# Designing a minibinder against UPF0235 protein A2539_02170

The target is the bacterial UPF0235 protein A2539_02170.

Target sequence: MIIEIKVIPNARKNEIKEENGKYKIYLNAPAVDGKANKKLIEFLAEHYKVRKSAIFIRRGEKSRHKVIQIID

Starting binder: MSPLERYRRGARRYRRRFRRALRRIRRAAERGDEEEFDRLGERFLEEMQRMADRMLEEFPGDEEVERELQRLKDEMLERNKEILNLLKEVNQ

The two are predicted to dock like this:
């Protein structure tokens, strides 16, 4: 499964919302960087009920706009 | 030396490291050791992300490098998927 997301940093809590076939991920992290990516992976793993090792950032490692692959 | 050749030289070292990491992850999966599989897999993915970040910084806007980097990421991801399926089989 491959999803396209937009990360919104500095959120009060971690949330995922779908808008017009795209996903917005509100992340309780101060920036879009390596630490934020780790929190993003943790959140997506919990949300999709998969292992963290099943989630991979295919594109946009340093961008708010990311392509995520989820292996179930 | 061209940018693509420089990328390929560096990527060869990363490929060797990734193959070693995948062998360790496979051994954990063969034992059914979910905790070690997750720990090693998480570290492997972090290393791949760090490598990708570095290559995009070193070769900004280079479409050939970006295409080959994506191919490497897809190859490694396919290997990890195969190992995850093995873990699921062992733990049935």
């Amino acid at each position: 499964m491959i999803i396209e997301i937009k990360v919104i940093p500095n959120a009060r809590k971690n949330e995922i919302k779908e808008e017009n076939g795209k996903y917005k991920i509100y992340l309780n992290a101060p920036a879009v960087d390596g630490k934020a990516n780790k929190k993003l992976i943790e959140f997506l793993a919990e949300h999709y009920k998969v292992r963290k090792s099943a989630i991979f950032i295919r594109r946009g490692e340093k961008s708010r706009h990311k392509v995520i692959q989820i292996i179930d | 030396m061209s940018p693509l050749e420089r990328y390929r030289r560096g990527a060869r070292r990363y490929r060797r490291r990734f193959r070693r990491a995948l062998r360790r992850i496979r051994r954990a999966a063969e034992r059914g050791d979910e905790e070690e599989f997750d720990r090693l897999g998480e570290r492997f993915l972090e290393e791949m992300q760090r490598m990708a970040d570095r290559m995009l910084e070193e070769f900004p806007g280079d479409e050939e490098v970006e295409r080959e980097l994506q191919r490497l990421k897809d190859e490694m991801l396919e290997r990890n998927k195969e190992i995850l399926n093995l873990l699921k089989e062992v733990n049935q």

Every structure and outcome described here is computed, and none has been measured.

## Variant 1: L45I

The change L45I, in binder helix 2, is expected to help. The starting design cannot be placed on the target with confidence, whereas this variant docks with I45 against target S53. The branched shape of isoleucine may fit this surface better, though there are no reliable old contacts to compare. The variant becomes the incumbent, the best design so far and the basis for the next change.

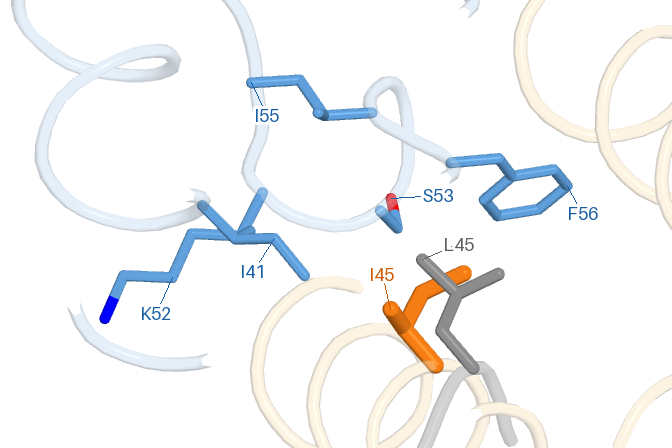
L45I near target K52, S53 and F56, with the old side chain in gray, the new one in orange and target residues in blue. Dashes in these pictures mark polar contacts in a single prediction; the text counts only contacts that most of the models share.

## Variant 2: Q49R

Q49R, one turn along helix 2, ranks far lower than the incumbent. The glutamine rests against target I57, but with arginine the binder has no dependable placement. A long, positively charged side chain may be hard to accommodate there, and Q49 stays.

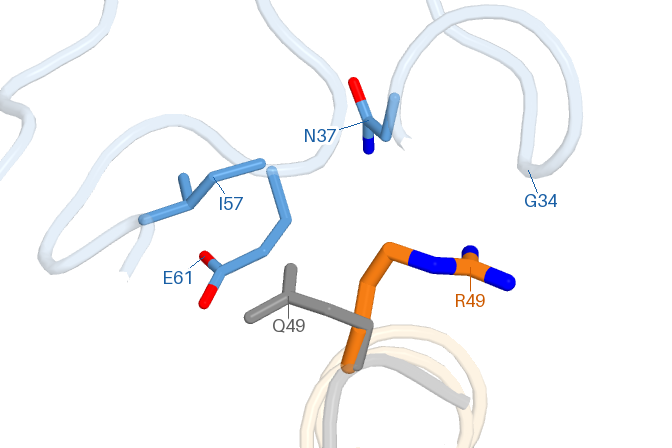
Q49R, shown with target G34, N37, I57 and E61.

## Variant 3: K81V

In helix 3, K81V is predicted to destabilize the complex. The lysine lies against target I71, and the docking becomes uncertain with valine. The hydrocarbon stem of lysine probably supplies a nonpolar contact that valine is too short to make. The incumbent is unchanged.

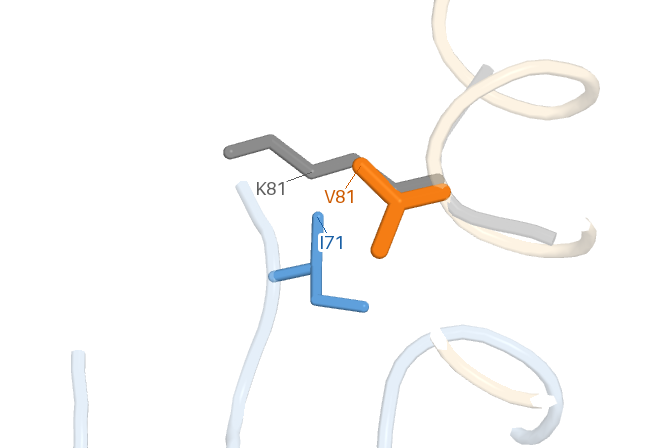
K81V, shown with target I71.

## Variant 4: K73T

With K73T in helix 3, the design is expected to be a stronger binder. The lysine forms a hydrogen bond to the backbone of target R58 and a salt bridge with target E61. Threonine instead sits against target F56 and hydrogen-bonds to R58, a pairing that plausibly suits its methyl and hydroxyl groups.

Elsewhere, binder D38 gains contact with target R51, and binder Q49 with target F56. Binder E46 loses its salt bridge to target K38, while binder D53 and E57 stop packing against target K62. K73T is carried forward.

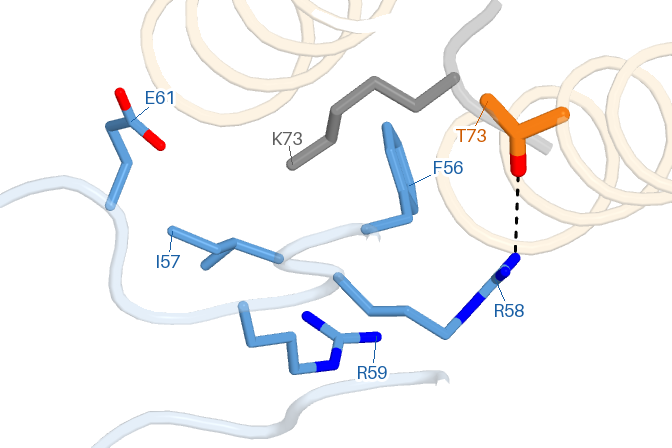
K73T among target F56, R58 and E61.

## Variant 5: E42Q

E42Q, in helix 2, is expected to hurt. Glutamine keeps the packing against target K52 but cannot reproduce the glutamate's salt bridge to it. Binder N80 also loses its hydrogen bond to the backbone of target S53, although binder L84 gains contact with target R51. Giving up the charge with no new local contact in return is a likely cost, and the change is dropped.

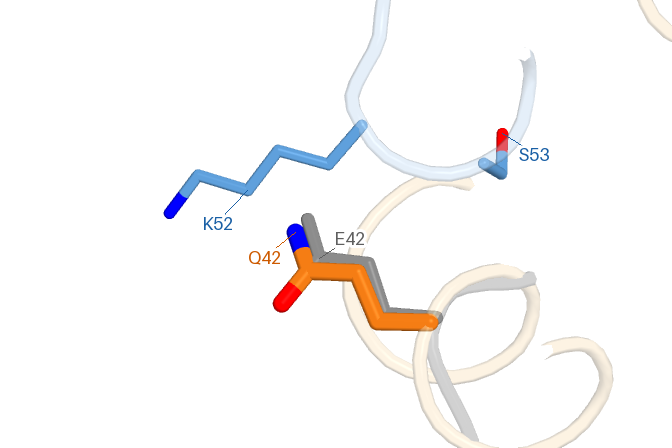
E42Q beside target K52 and S53.

## Variant 6: E34G

The helix 2 change E34G ranks lower than the incumbent. A salt bridge with target R51 dwindles to a glancing contact, and glycine may also loosen the helix. Again binder L84 meets target R51 while binder N80 loses its bond to the target backbone. E34 is retained.

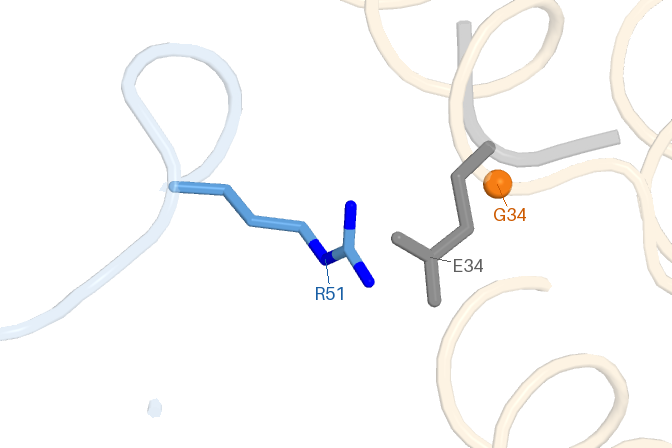
E34G beside target R51.

## Variant 7: D74Y

D74Y, in helix 3, is predicted to be damaging. Aspartate forms a salt bridge with target R58, whereas tyrosine only grazes target R58 and Q69. The hydrogen bond from binder N80 to target S53 disappears too. The ring apparently offers too little to replace the charge pair, so D74 stays.

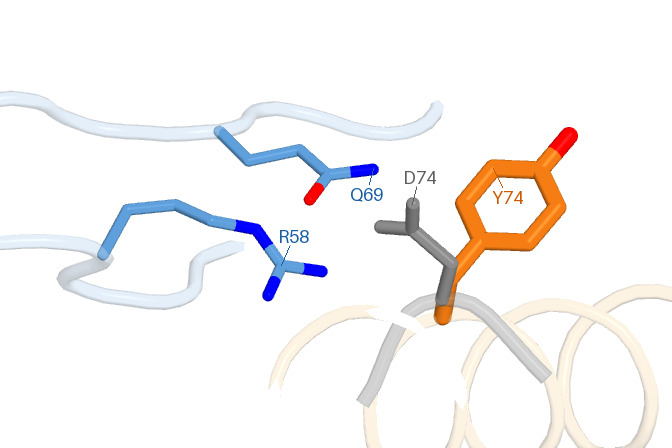
D74Y with target R58 and Q69.

## Variant 8: Q49F

Q49F is predicted to destabilize the complex severely. In the incumbent, this helix 2 glutamine touches both target F56 and I57, but the phenylalanine variant finds no convincing docking. Those nonpolar neighbors may leave too little room for a rigid ring. The change is discarded.

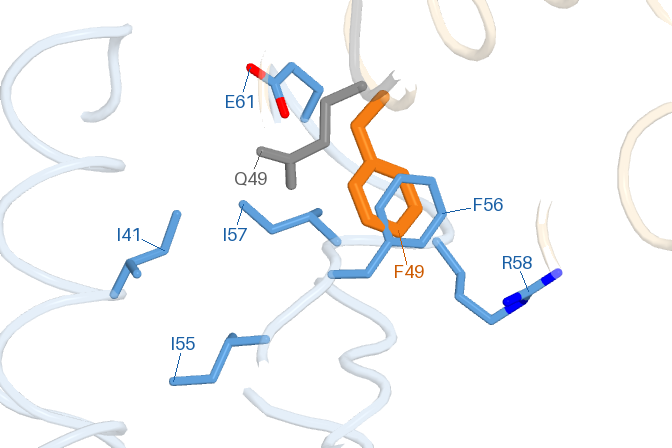
Q49F superimposed on the incumbent's pose, near target I41, F56 and I57.

## Variant 9: Q49L

With Q49L, the design is expected to be a much weaker binder. The glutamine's contacts with target F56 and I57 give way to an uncertain placement. Leucine is smaller than phenylalanine, which suggests that the difficulty goes beyond aromatic bulk. The incumbent stands.

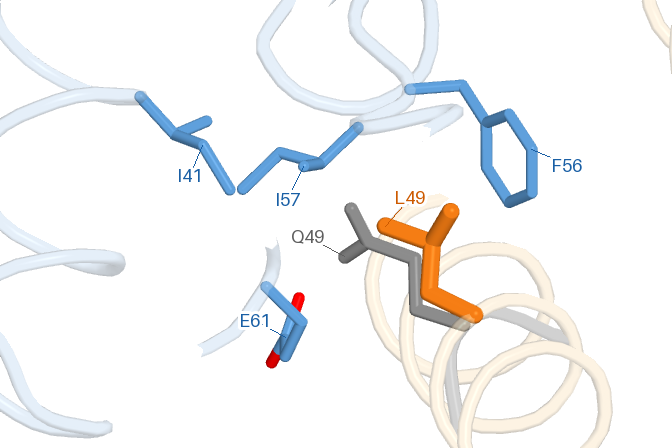
Q49L overlaid on the incumbent's pose, with target F56, I57 and E61.

## Variant 10: Q49D

Q49D ranks far lower than the incumbent. The binder docks differently: in place of the contacts with target F56 and I57, aspartate forms salt bridges with target K6 and R64 and lies against the latter. A carboxylate may be unwelcome at the original nonpolar site, and new salt bridges elsewhere need not mean a better design. The variant is set aside.

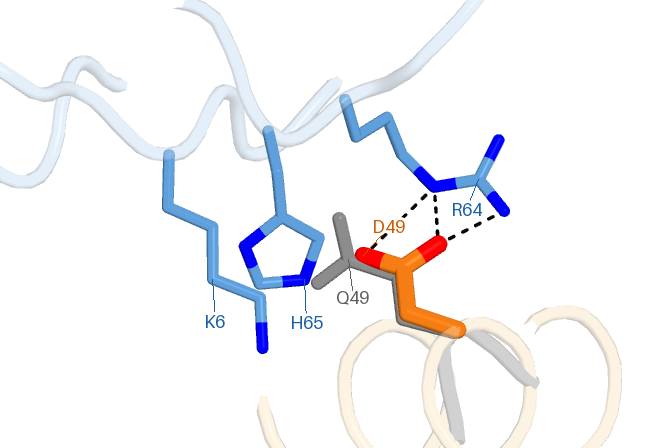
Q49D with target K6, R64 and H65, the incumbent being superimposed on the variant's pose.

## Variant 11: Q49M

Q49M is expected to hurt greatly. Methionine is flexible and close to glutamine in size, yet the arrangement against target F56 and I57 is no longer reliably predicted. A side chain this long may need glutamine's neutral, polar tip to fit here. The incumbent keeps Q49.

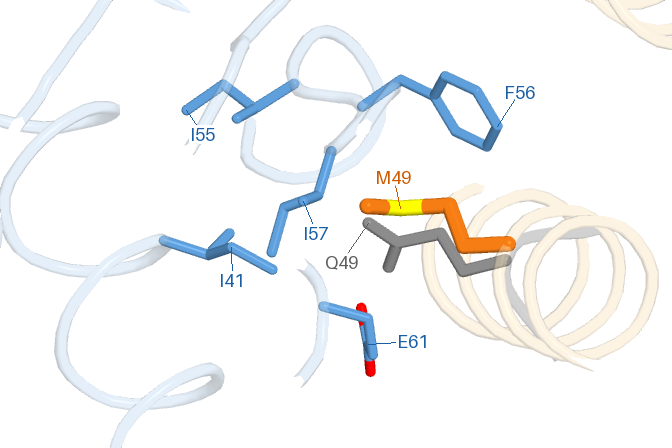
Q49M placed in the incumbent's pose, near target I55, F56 and I57.

## Variant 12: E66Q

E66Q, in helix 3, is predicted to be tolerated, ranking about level with the incumbent. The glutamate only brushes target R59, and glutamine makes no consistent contact, so little seems to depend on this charge in the present design. The change is not adopted.

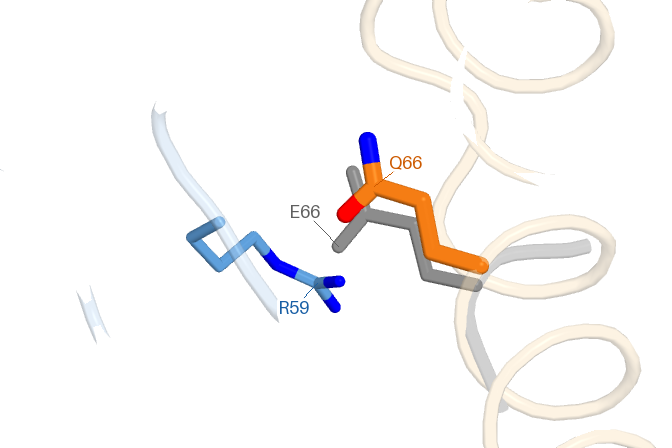
E66Q, shown with target R59.

## Variant 13: Q70D

The helix 3 change Q70D is predicted to stabilize the complex. Where glutamine scarcely reaches target R58, aspartate forms salt bridges with both R58 and R59. Packing also appears between binder L56 and target R59, binder T73 and target R58, and binder L77 and target Q69. A negative charge beside two arginines probably anchors this region, and Q70D joins the incumbent.

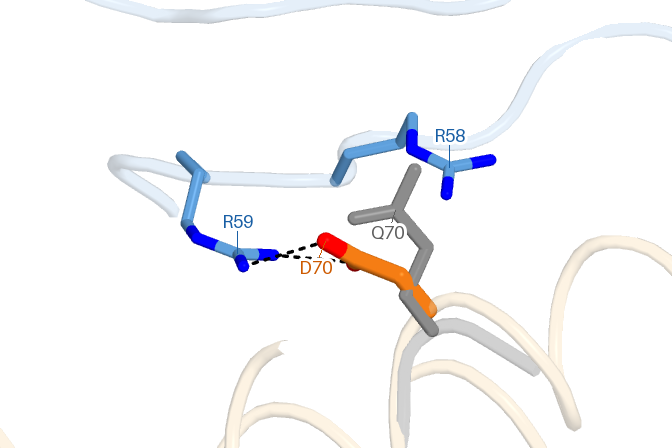
Q70D beside target R58 and R59.

## Variant 14: Q49A

Q49A is predicted to be advantageous. In the current incumbent, glutamine touches target F56 and I57 and hydrogen-bonds to the I57 backbone, while alanine keeps only the F56 contact. Binder E42 gains packing against target S53, but binder D38, T73 and L77 lose theirs against target R51, R58 and Q69, respectively.

These contacts do not explain the gain. One reading is that the site is tight: alanine fits easily, glutamine offsets its bulk by hydrogen bonding, and the other replacements bring unsuitable bulk or charge. Q49A is carried forward.

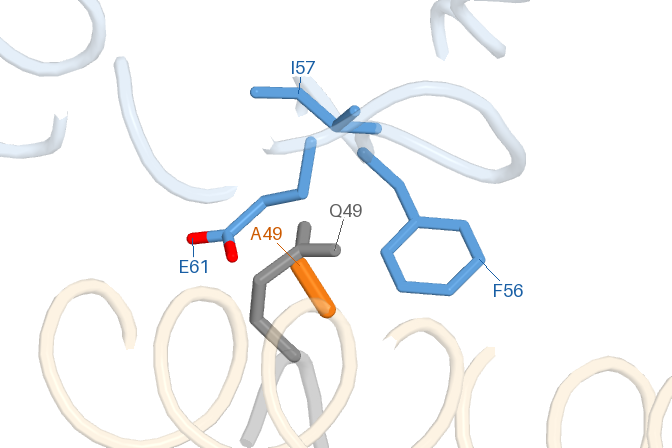
Q49A near target F56, I57 and E61.

## Variant 15: E42M + D53S

Together, the helix 2 changes E42M + D53S rank higher than the incumbent. At binder position 42, methionine gives up the salt bridge to target K52 and the contact with target S53, but still lies along K52 and now reaches the nonpolar target I41. At binder position 53, serine stays against target E61 and loses the aspartate's packing and salt bridge with target K62.

Binder E34 gains packing against target R51, as does binder E57 against target K62, and binder A49 shifts from target F56 to I57. The benefit could come from nonpolar contact at I41, less charge repulsion near E61, or both. Neither change is tested alone, and both are kept.

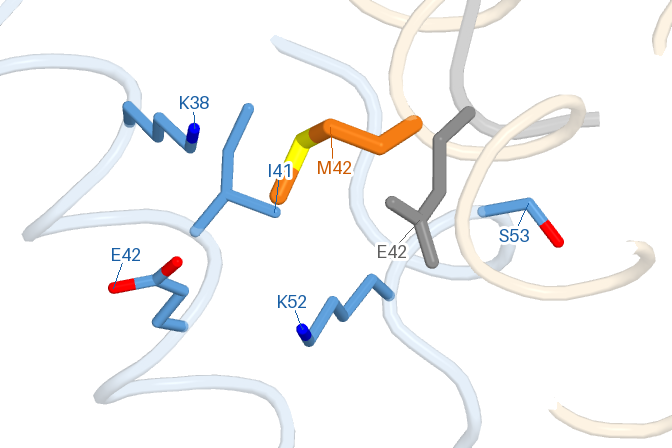
E42M in the binder, near target I41, K52 and S53.

## Variant 16: F37W

With F37W in helix 2, the design is expected to be a weaker binder. Both rings rest against target R51, so the contacts leave the decline unexplained. F37 is retained.

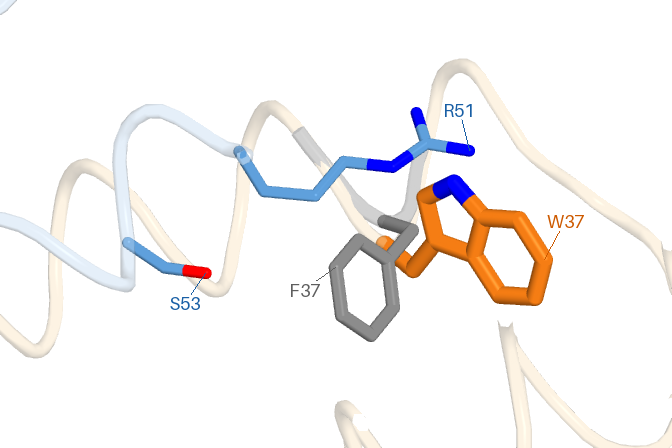
F37W beside target R51 and S53.

## Variant 17: D38Y + L77F

The pair D38Y + L77F is predicted to be highly damaging. In the incumbent, D38 on helix 2 forms a salt bridge with target R51, and L77 on helix 3 nestles against target F56 and I71. The variant has no reliable docking. Lost charge pairing or crowding by either ring could be responsible, but the effects cannot be separated. Neither change is kept.

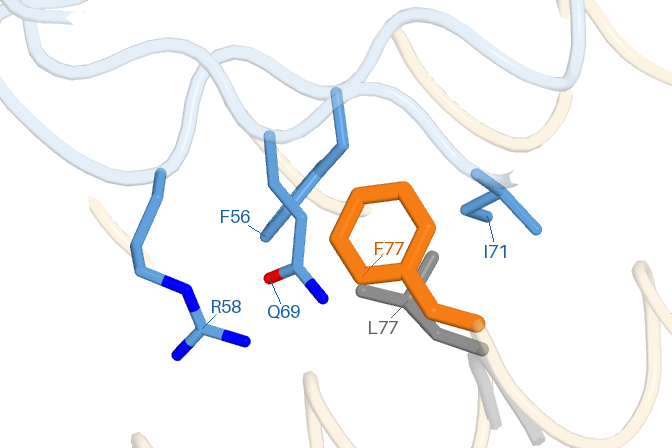
L77F overlaid on the incumbent's pose, with target F56, R58, Q69 and I71.

## The resulting design

The best design is variant 15, which carries E42M + L45I + Q49A + D53S + Q70D + K73T. It ranks far higher than the start, and its interface is predicted with confidence.

Final binder: MSPLERYRRGARRYRRRFRRALRRIRRAAERGDEEEFDRLGMRFIEEMARMASRMLEEFPGDEEVERELDRLTDEMLERNKEILNLLKEVNQ

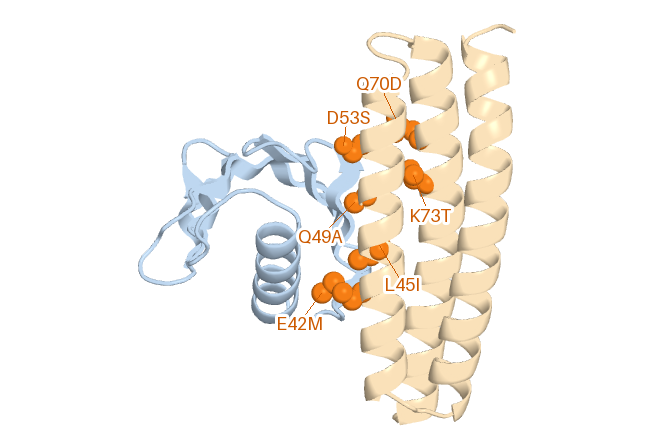
The final complex, with the target in pale blue, the binder in pale orange and side chains that differ from the start as orange spheres.

## What this target wants from a binder

The predictions favor two helices that cover a nonpolar patch on the target's strands. Binder I45, M48, T73 and L77 gather around target F56, while binder L77, K81 and L84 cover target I71. Isoleucine is preferred to leucine at position 45, threonine to lysine at 73, and lysine to valine at 81. Position 49, facing target I57, does best with alanine, the smallest residue tried there.

Around this patch, the models favor acidic side chains opposite the target's basic ones. Binder E34 and D38 pair with target R51, which binder F37 also touches. Binder D70 and D74 pair with target R58, binder E66 and D70 with target R59, and binder E57 with target K62, although the charge of E66 appears dispensable where it is tested. Binder N80 adds a hydrogen bond to the backbone of target S53. Methionine at binder position 42 and serine at 53 are favored as a pair, even at the cost of salt bridges.

The predictions argue most strongly against charged or larger nonpolar residues at binder position 49, and against aromatic rings at 38 and 77 together. They also disfavor glycine at 34, tryptophan at 37, glutamine at 42 and tyrosine at 74.